Mutating a minibinder against an anti-sigma-B factor antagonist

The target is the anti-sigma-B factor antagonist from Planctomycetota.

Target sequence: MQITTEIFGNVLVAHTPDELTDDTSGDFVTALSEAINEQHYQVVLQMDRSDLLDSAGLTALLDLQDLTREHGGNLKISGLEEPGKKILEMTRLDQRIDLFDSVIEAVSSFQ

Starting binder: MKKKELKKILKIIKDIFEDVFEKYYGEDAEEEFEEIYEDALEEVENSENDEEAEEQIEEAFQEFFKEILKQ

Here is the predicted structure of the unmutated complex.
Amino acid sequence: MQITTEIFGNVLVAHTPDELTDDTSGDFVTALSEAINEQHYQVVLQMDRSDLLDSAGLTALLDLQDLTREHGGNLKISGLEEPGKKILEMTRLDQRIDLFDSVIEAVSSFQ
Amino acid sequence: MKKKELKKILKIIKDIFEDVFEKYYGEDAEEEFEEIYEDALEEVENSENDEEAEEQIEEAFQEFFKEILKQ
């Protein structure tokens, strides 16, 4: 899978696919894990184009966050819209993942 | 949020409980979750105010997951 990425200083911004579900999450994890293992340990996932997030997609996000943290970094989310945002709030997973309205806010938070 | 959308979210929350939270809970939590989930489905189906139902359902799940994450 080819993912769209951008670099802002030491922060890698990766754009998630239109759907992050059981069908797509494996390929996305593989591609982004390669970038993380190549020294991109501060990651923002821009999710403004993703309109479906299920438990497999969420597991993928948490696994990628764990990978960044193993290297002393972190993974943060920007642009997550409904219903994904509500799902994270209802399960309290919004307390394990930093959520931002914009990619600029998320990138800035790594200061 | 409309009833159909709330039901879809409830199914996803059930999957998250089963898949993402599996390592955090035992049999008592499974019974408690099932009761909350069934009550939420009934609330969605019977409520005449979808926004009020959403708020009540959200509060119930937030409290449940808060307790699971403390353990």

All structures and binding outcomes here are computed predictions, not measurements.

Q: How does predicted affinity change with p.Lys11Arg?

A: It holds steady, so the starting binder remains the parent sequence, the best design so far. Position 11 lies in the binder's first helix, and neither positively charged side chain makes lasting contact with the target.

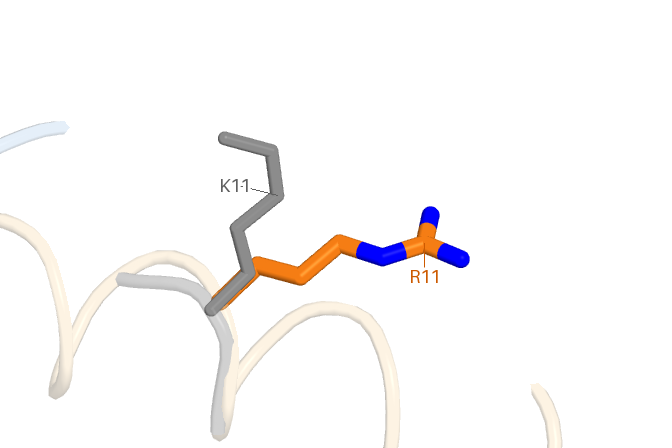
The p.Lys11Arg site, with the old side chain gray and the new one orange; target residues, blue in close-ups, are too distant to be drawn. Each close-up shows one of several predicted models, with close polar atoms joined by dashes; the discussion ignores those that don't recur across predictions.

Q: Were the binder to carry p.Ile9Val/p.Phe61Tyr, how would it fare against the parent sequence?

A: It is predicted to do better, and both mutations are carried forward. In helix 1, Ile9 touches the target's Pro83, Ile87 and Met90, while the smaller valine keeps Pro83 and the binder's Ile13 picks up Ile87. In helix 3, Phe61 only grazes target Met90, whereas tyrosine rests against it. Closer contact with that nonpolar side chain may help, but neither mutation can be credited alone.

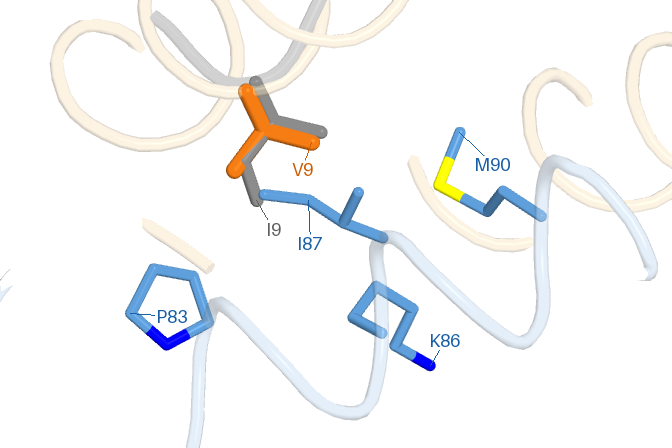
Binder p.Ile9Val with target Pro83, Lys86, Ile87 and Met90.

Q: Is the p.Phe21Lys variant predicted to outperform the parent sequence?

A: Yes, and it becomes the new parent. Phe21 in helix 1 lies against the target's Thr91 and Leu93, while lysine has no stable contact. Nearby, however, the binder's Lys23 gains a salt bridge to target Asp66, and its Tyr24 meets target Leu62 and hydrogen-bonds to Asp66. Removing the ring may let this end of the helix settle more favorably, although binder Asp19 and Gln62 each lose a hydrogen bond.

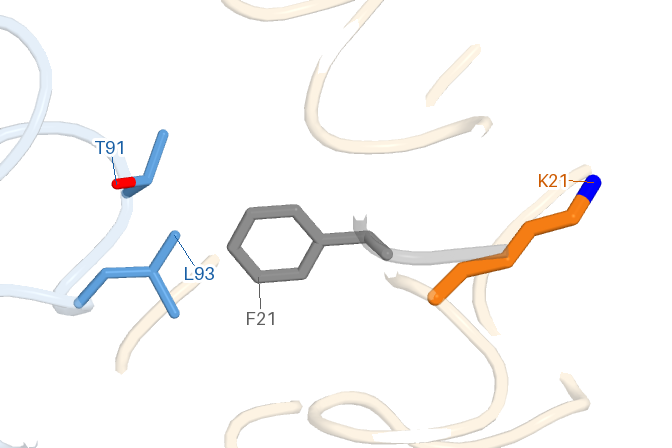
Binder p.Phe21Lys with target Thr91 and Leu93.

Q: What happens to predicted affinity with p.Tyr25Gln/p.Gln62Lys?

A: It falls sharply, and the variant cannot be placed reliably on the target. In the parent, Tyr25, in the loop after helix 1, hydrogen-bonds to the backbone of target Thr91 and leans on Leu93. Gln62 in helix 3 touches target Met90. Glutamine lacks tyrosine's ring and reach, and lysine adds positive charge near target Arg92, so either could be responsible.

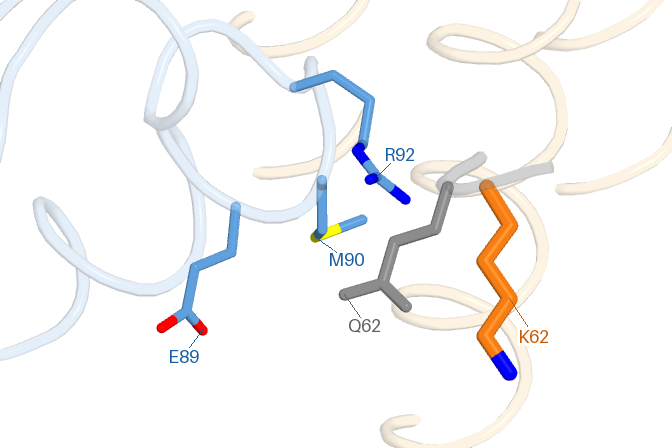
Binder p.Gln62Lys, laid onto the parent's pose, with target Glu89, Met90 and Arg92.

Q: How would a binder with p.Tyr25Trp compare with the parent sequence?

A: It is predicted to bind worse. Tryptophan still reaches the target's Leu93, but it has no hydroxyl and the hydrogen bond to the Thr91 backbone disappears. The binder's Tyr24, Leu69 and Lys70 also lose contacts. This suggests that the site needs tyrosine's shape and polar tip, beyond simply an aromatic ring.

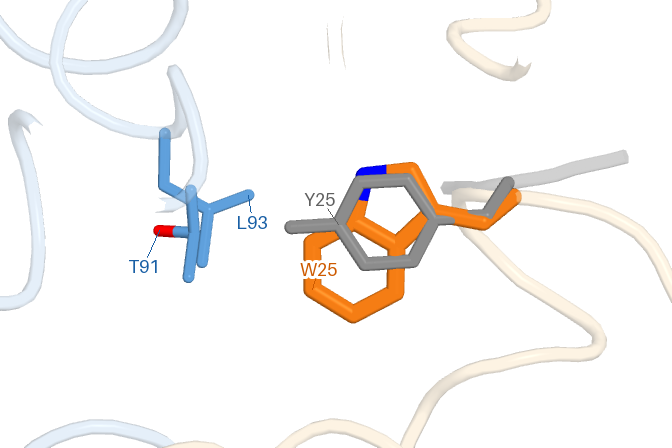
Binder p.Tyr25Trp with target Thr91 and Leu93.

Q: Does the p.Ile12Thr/p.Gln62Glu variant beat the parent sequence in predicted binding?

A: No, they perform alike, and the parent stays. Threonine at 12 in helix 1 keeps isoleucine's contacts with target Ser55 and Ile87. Glutamate at 62 retains target Met90 and also touches Arg92, which the binder's Lys66 releases. An acid seems a reasonable neighbor for that arginine, but no salt bridge appears.

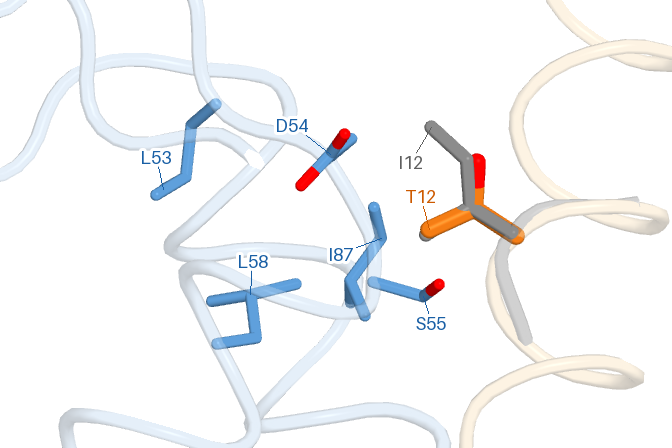
Binder p.Ile12Thr with target Leu53, Asp54, Ser55, Leu58 and Ile87.

Q: Which way does predicted affinity move with p.Ile12Asn/p.Lys66Ala?

A: It falls. Asn12 keeps target Ile87 and hydrogen-bonds to the Leu53 backbone, but leaves Ser55. In helix 3, Ala66 only brushes the target's Arg92, against which lysine had rested. The binder's Tyr24 also loses its hydrogen bond to target Asp66. Lys66 lost its Arg92 contact in the previous variant at no apparent cost, so that loss alone is a weak explanation.

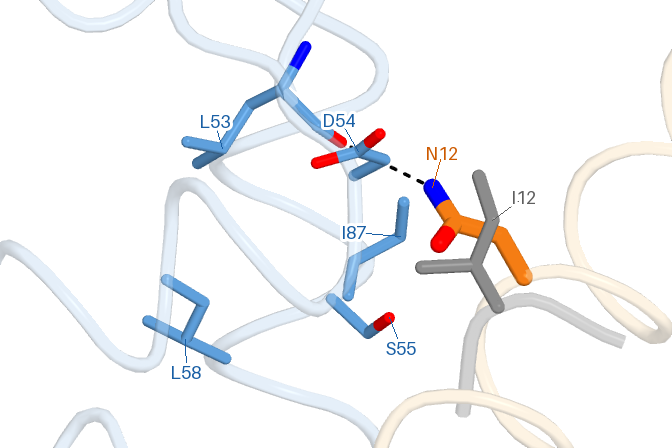
Binder p.Ile12Asn with target Leu53, Asp54, Ser55, Leu58 and Ile87.

Q: Were the binder to carry p.Tyr61Phe/p.Phe65Tyr, how would it fare?

A: It is expected to do far worse than the parent sequence. Both helix 3 rings keep their target partners, Met90 for position 61 and Thr91 and Arg92 for position 65. In helix 1, though, Val9 loses target Pro83 and Ile87, and Ile13 loses Ile87. Moving the hydroxyl between rings may shift how the binder sits, but the unchanged local contacts do not reveal which mutation matters.

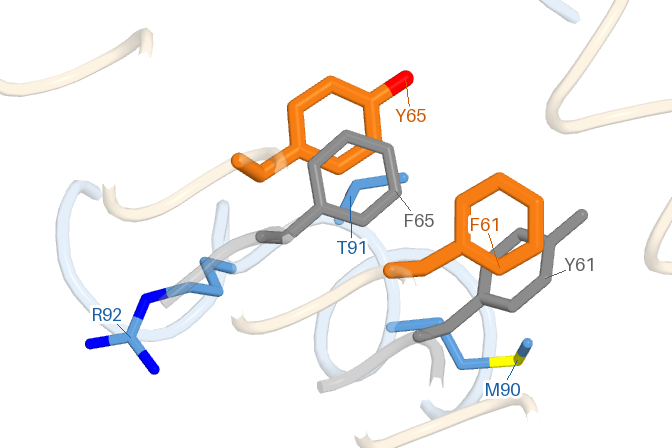
Binder p.Tyr61Phe/p.Phe65Tyr with target Met90, Thr91 and Arg92.

Q: Is p.Val9Trp/p.Ile16Glu expected to outperform the parent sequence?

A: No, it underperforms badly, and no dependable bound arrangement emerges. In the parent's first helix, Val9 meets target Pro83 and Ile87, and Ile16 meets Ser55 and Leu58. Tryptophan may be too bulky for the first site, while glutamate brings charge to a largely nonpolar surface at the second. Either could disrupt the fit.

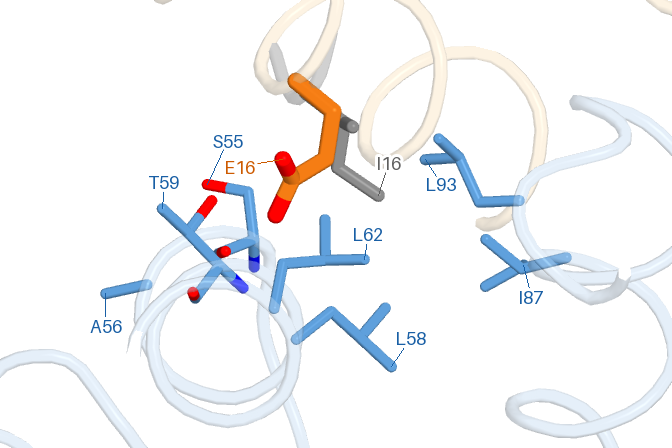
Binder p.Ile16Glu, laid onto the parent's pose, with surrounding target residues including Ser55, Leu58 and Leu93.

Q: How does predicted affinity respond to p.Met1Asp/p.Leu69Trp?

A: It drops steeply. Aspartate at the binder's N-terminus loses methionine's contact with target Lys86. In the C-terminal loop, Leu69 touches target Gln95, whereas tryptophan reaches Leu62, Arg92, Leu93 and Arg96 and hydrogen-bonds to the Thr91 backbone. Meanwhile, the binder's Lys23 and Tyr24 lose their links to target Asp66, and Tyr24 leaves Leu62. The new ring may displace better interactions, though its effect is not isolated.

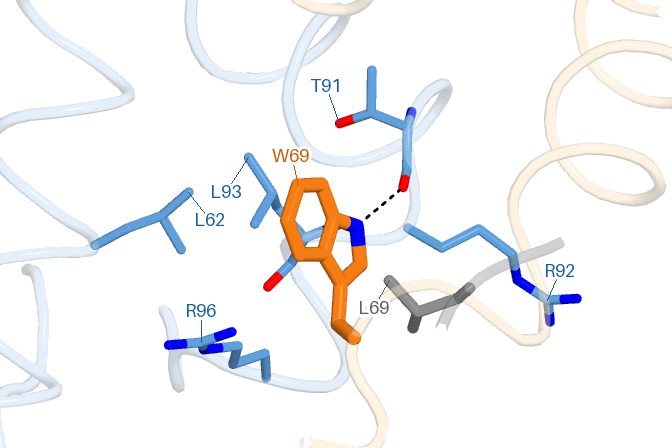
Binder p.Met1Asp/p.Leu69Trp seen at position 69, with the parent laid onto the new pose, beside target Leu62, Thr91, Arg92, Leu93 and Arg96.

Q: How would the binder do with p.Asp19Val/p.Lys23Tyr?

A: Much worse than the parent sequence, according to the prediction. Position 19 in helix 1 only skims target Ser55 and Thr59, with either side chain. One turn along, tyrosine cannot replace the salt bridge from Lys23 to target Asp66. The binder's Tyr24 also loses its hydrogen bond to Asp66, and Tyr25 leaves target Leu93. The missing positive charge is a plausible cause, though valine may contribute.

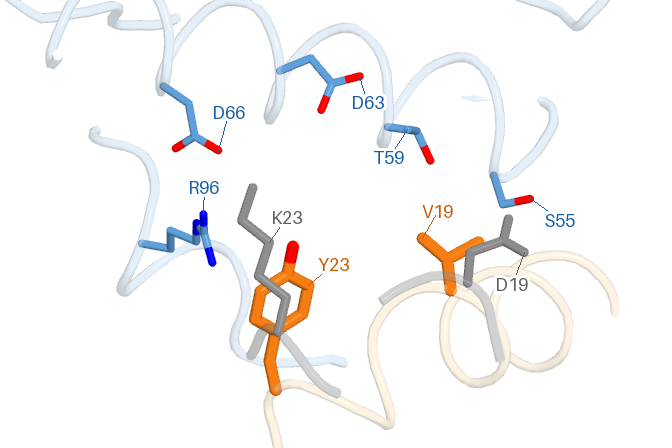
Binder p.Asp19Val/p.Lys23Tyr with target Ser55, Thr59, Asp63, Asp66 and Arg96.

Q: Does p.Tyr24Ile/p.Lys70Asn outperform the parent sequence in the prediction?

A: No, it underperforms. Tyr24, at the end of helix 1, contacts target Leu62, Leu93 and Arg96 and hydrogen-bonds to Asp66. Isoleucine, shorter and without a hydroxyl, keeps only Arg96. In the binder's tail, Asn70 loses the hydrogen bond that the Lys70 backbone makes to target Arg96. Both losses could matter.

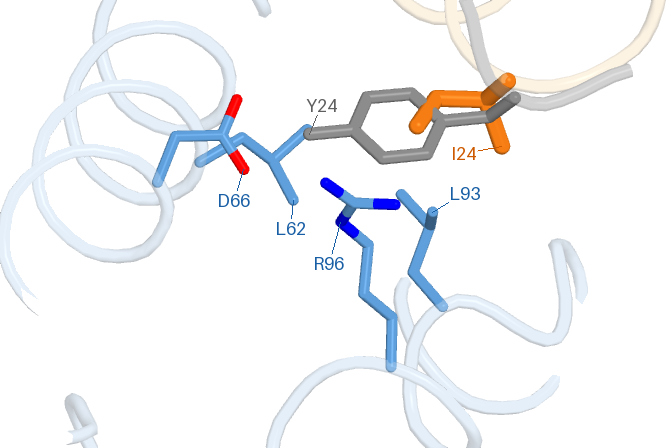
Binder p.Tyr24Ile with target Leu62, Asp66, Leu93 and Arg96.

Q: What change in predicted affinity follows from p.Lys23Arg?

A: Essentially none, so lysine stays. Arginine preserves the salt bridge to target Asp66 and adds one to Asp63. Either positive side chain appears to suit this acidic patch, and the extra bridge brings no clear benefit.

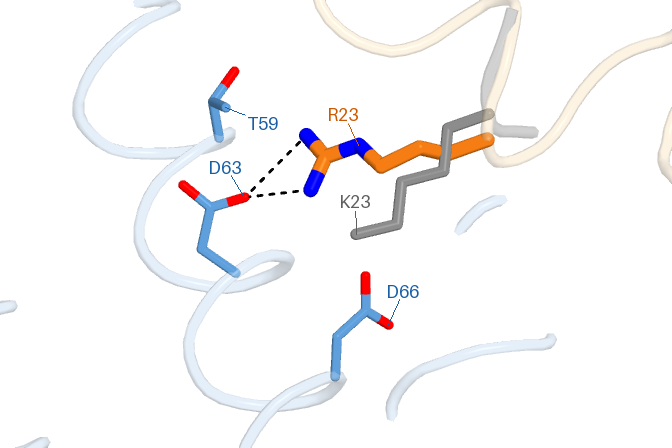
Binder p.Lys23Arg with target Thr59, Asp63 and Asp66.

Q: Were the binder to carry p.Ile12Thr alone, how would it fare?

A: It is expected to be on par with the parent sequence, which is retained. Threonine again keeps the contacts with target Ser55 and Ile87, perhaps because it branches like isoleucine. This tolerance also suggests that p.Gln62Glu was roughly neutral in the earlier pairing.

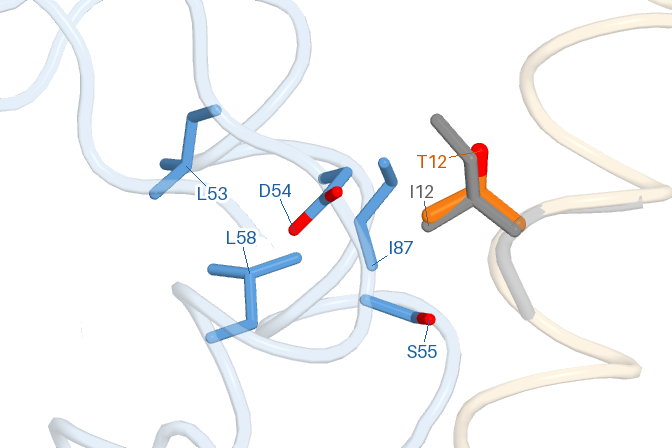
Binder p.Ile12Thr with target Leu53, Asp54, Ser55, Leu58 and Ile87.

Q: Is the p.Ile16Leu variant predicted to bind better than the parent sequence?

A: Yes, and it becomes the parent. Isoleucine touches target Ser55 and Leu58, while leucine keeps Leu58 and exchanges Ser55 for Leu93. Branching farther from the backbone probably fits these target leucines better. The binder's Asp19 also regains its hydrogen bond to target Ser55, but that bond appears in several poorer variants too.

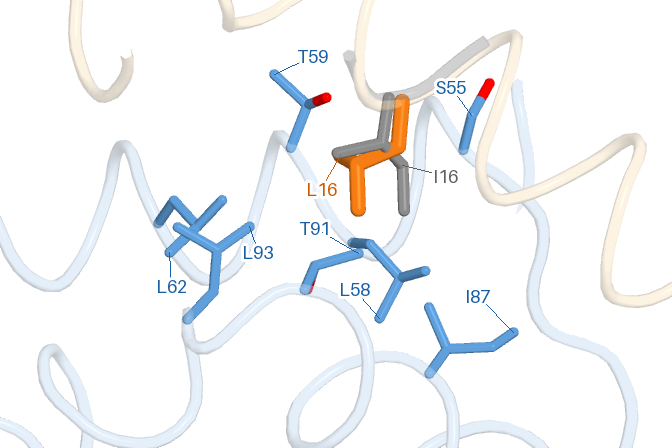
Binder p.Ile16Leu with surrounding target residues including Ser55, Leu58 and Leu93.

Q: What does p.Lys70Trp do to predicted affinity?

A: It lowers it. Tryptophan keeps the backbone hydrogen bond to target Arg96, lies against Leu62, Leu93 and Arg96, and hydrogen-bonds to the Thr91 backbone. However, the binder's Leu16 loses target Leu93, and Tyr24 loses both Leu62 and Leu93. Like Trp69 earlier, the ring seems to compete for surface that helix 1 already uses.

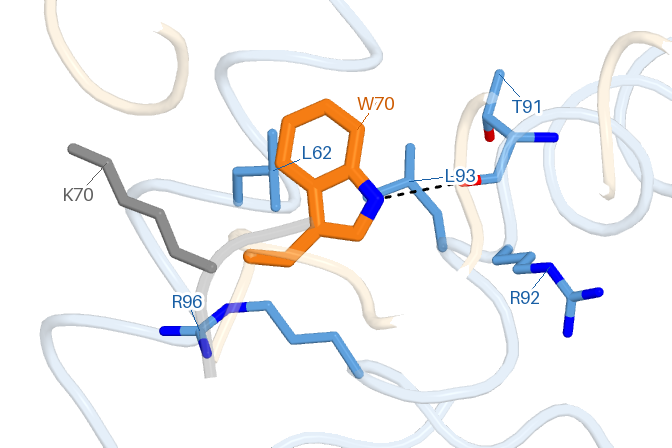
Binder p.Lys70Trp, with the parent laid onto the new pose, beside target Leu62, Thr91, Arg92, Leu93 and Arg96.

Q: How would a binder with p.Ile57Arg/p.Gln62Ala fare against the parent sequence?

A: It is predicted to fare far worse, with no trustworthy placement on the target. In the parent's third helix, Ile57 lightly touches target Met90, while Gln62 rests on Met90 and hydrogen-bonds through its backbone to Arg92. Arginine brings bulk and charge near the methionine, and alanine removes a side chain covering it. Their effects cannot be separated.

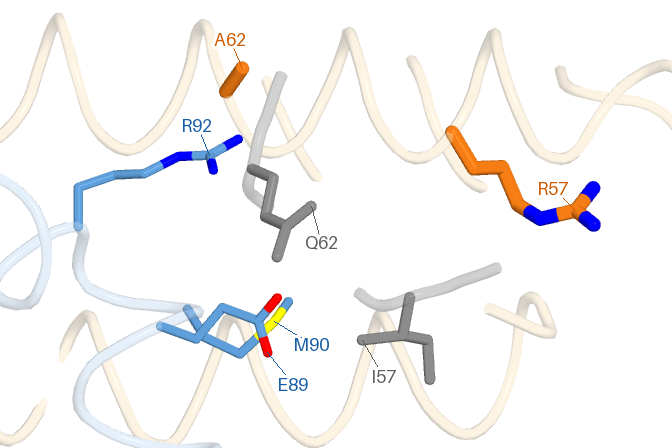
Binder p.Ile57Arg/p.Gln62Ala with target Glu89, Met90 and Arg92.

The best design overall carries p.Ile9Val/p.Ile16Leu/p.Phe21Lys/p.Phe61Tyr. It is predicted to bind far better than the starting binder, with a confidently modelled interface.

Final binder: MKKKELKKVLKIIKDLFEDVKEKYYGEDAEEEFEEIYEDALEEVENSENDEEAEEQIEEAYQEFFKEILKQ

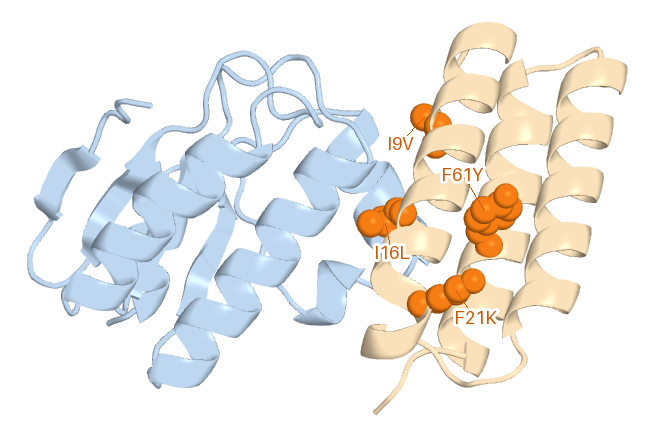
The whole final complex, with the target pale blue, the binder pale orange and side chains that differ from the start as orange spheres.

For this target, the predictions favor modest nonpolar side chains along the binder's first helix: Val9 against target Pro83 and Ile87, Ile13 against Ile87, Met90 and Thr91, and Leu16 against Leu58 and Leu93. Binder position 12 accepts isoleucine or threonine, and position 21 does better with lysine than phenylalanine. Target Asp66 is well served by a positive residue at binder position 23 and by Tyr24, while binder Tyr25 supplies a hydroxyl to the target's Thr91 backbone.

In helix 3, the predictions favor keeping Tyr61 and glutamine or glutamate at 62 against target Met90, with Phe65 against Thr91 and Arg92. The binder's Glu54 and Glu58 form salt bridges to target Lys86, though neither is varied here.

The predictions disfavor replacing Tyr24 or Tyr25, putting charge or great bulk into the binder's nonpolar face, and adding tryptophan to its tail, although much of this evidence comes from paired mutations. Added contacts appear to help little when they displace those the binder already makes.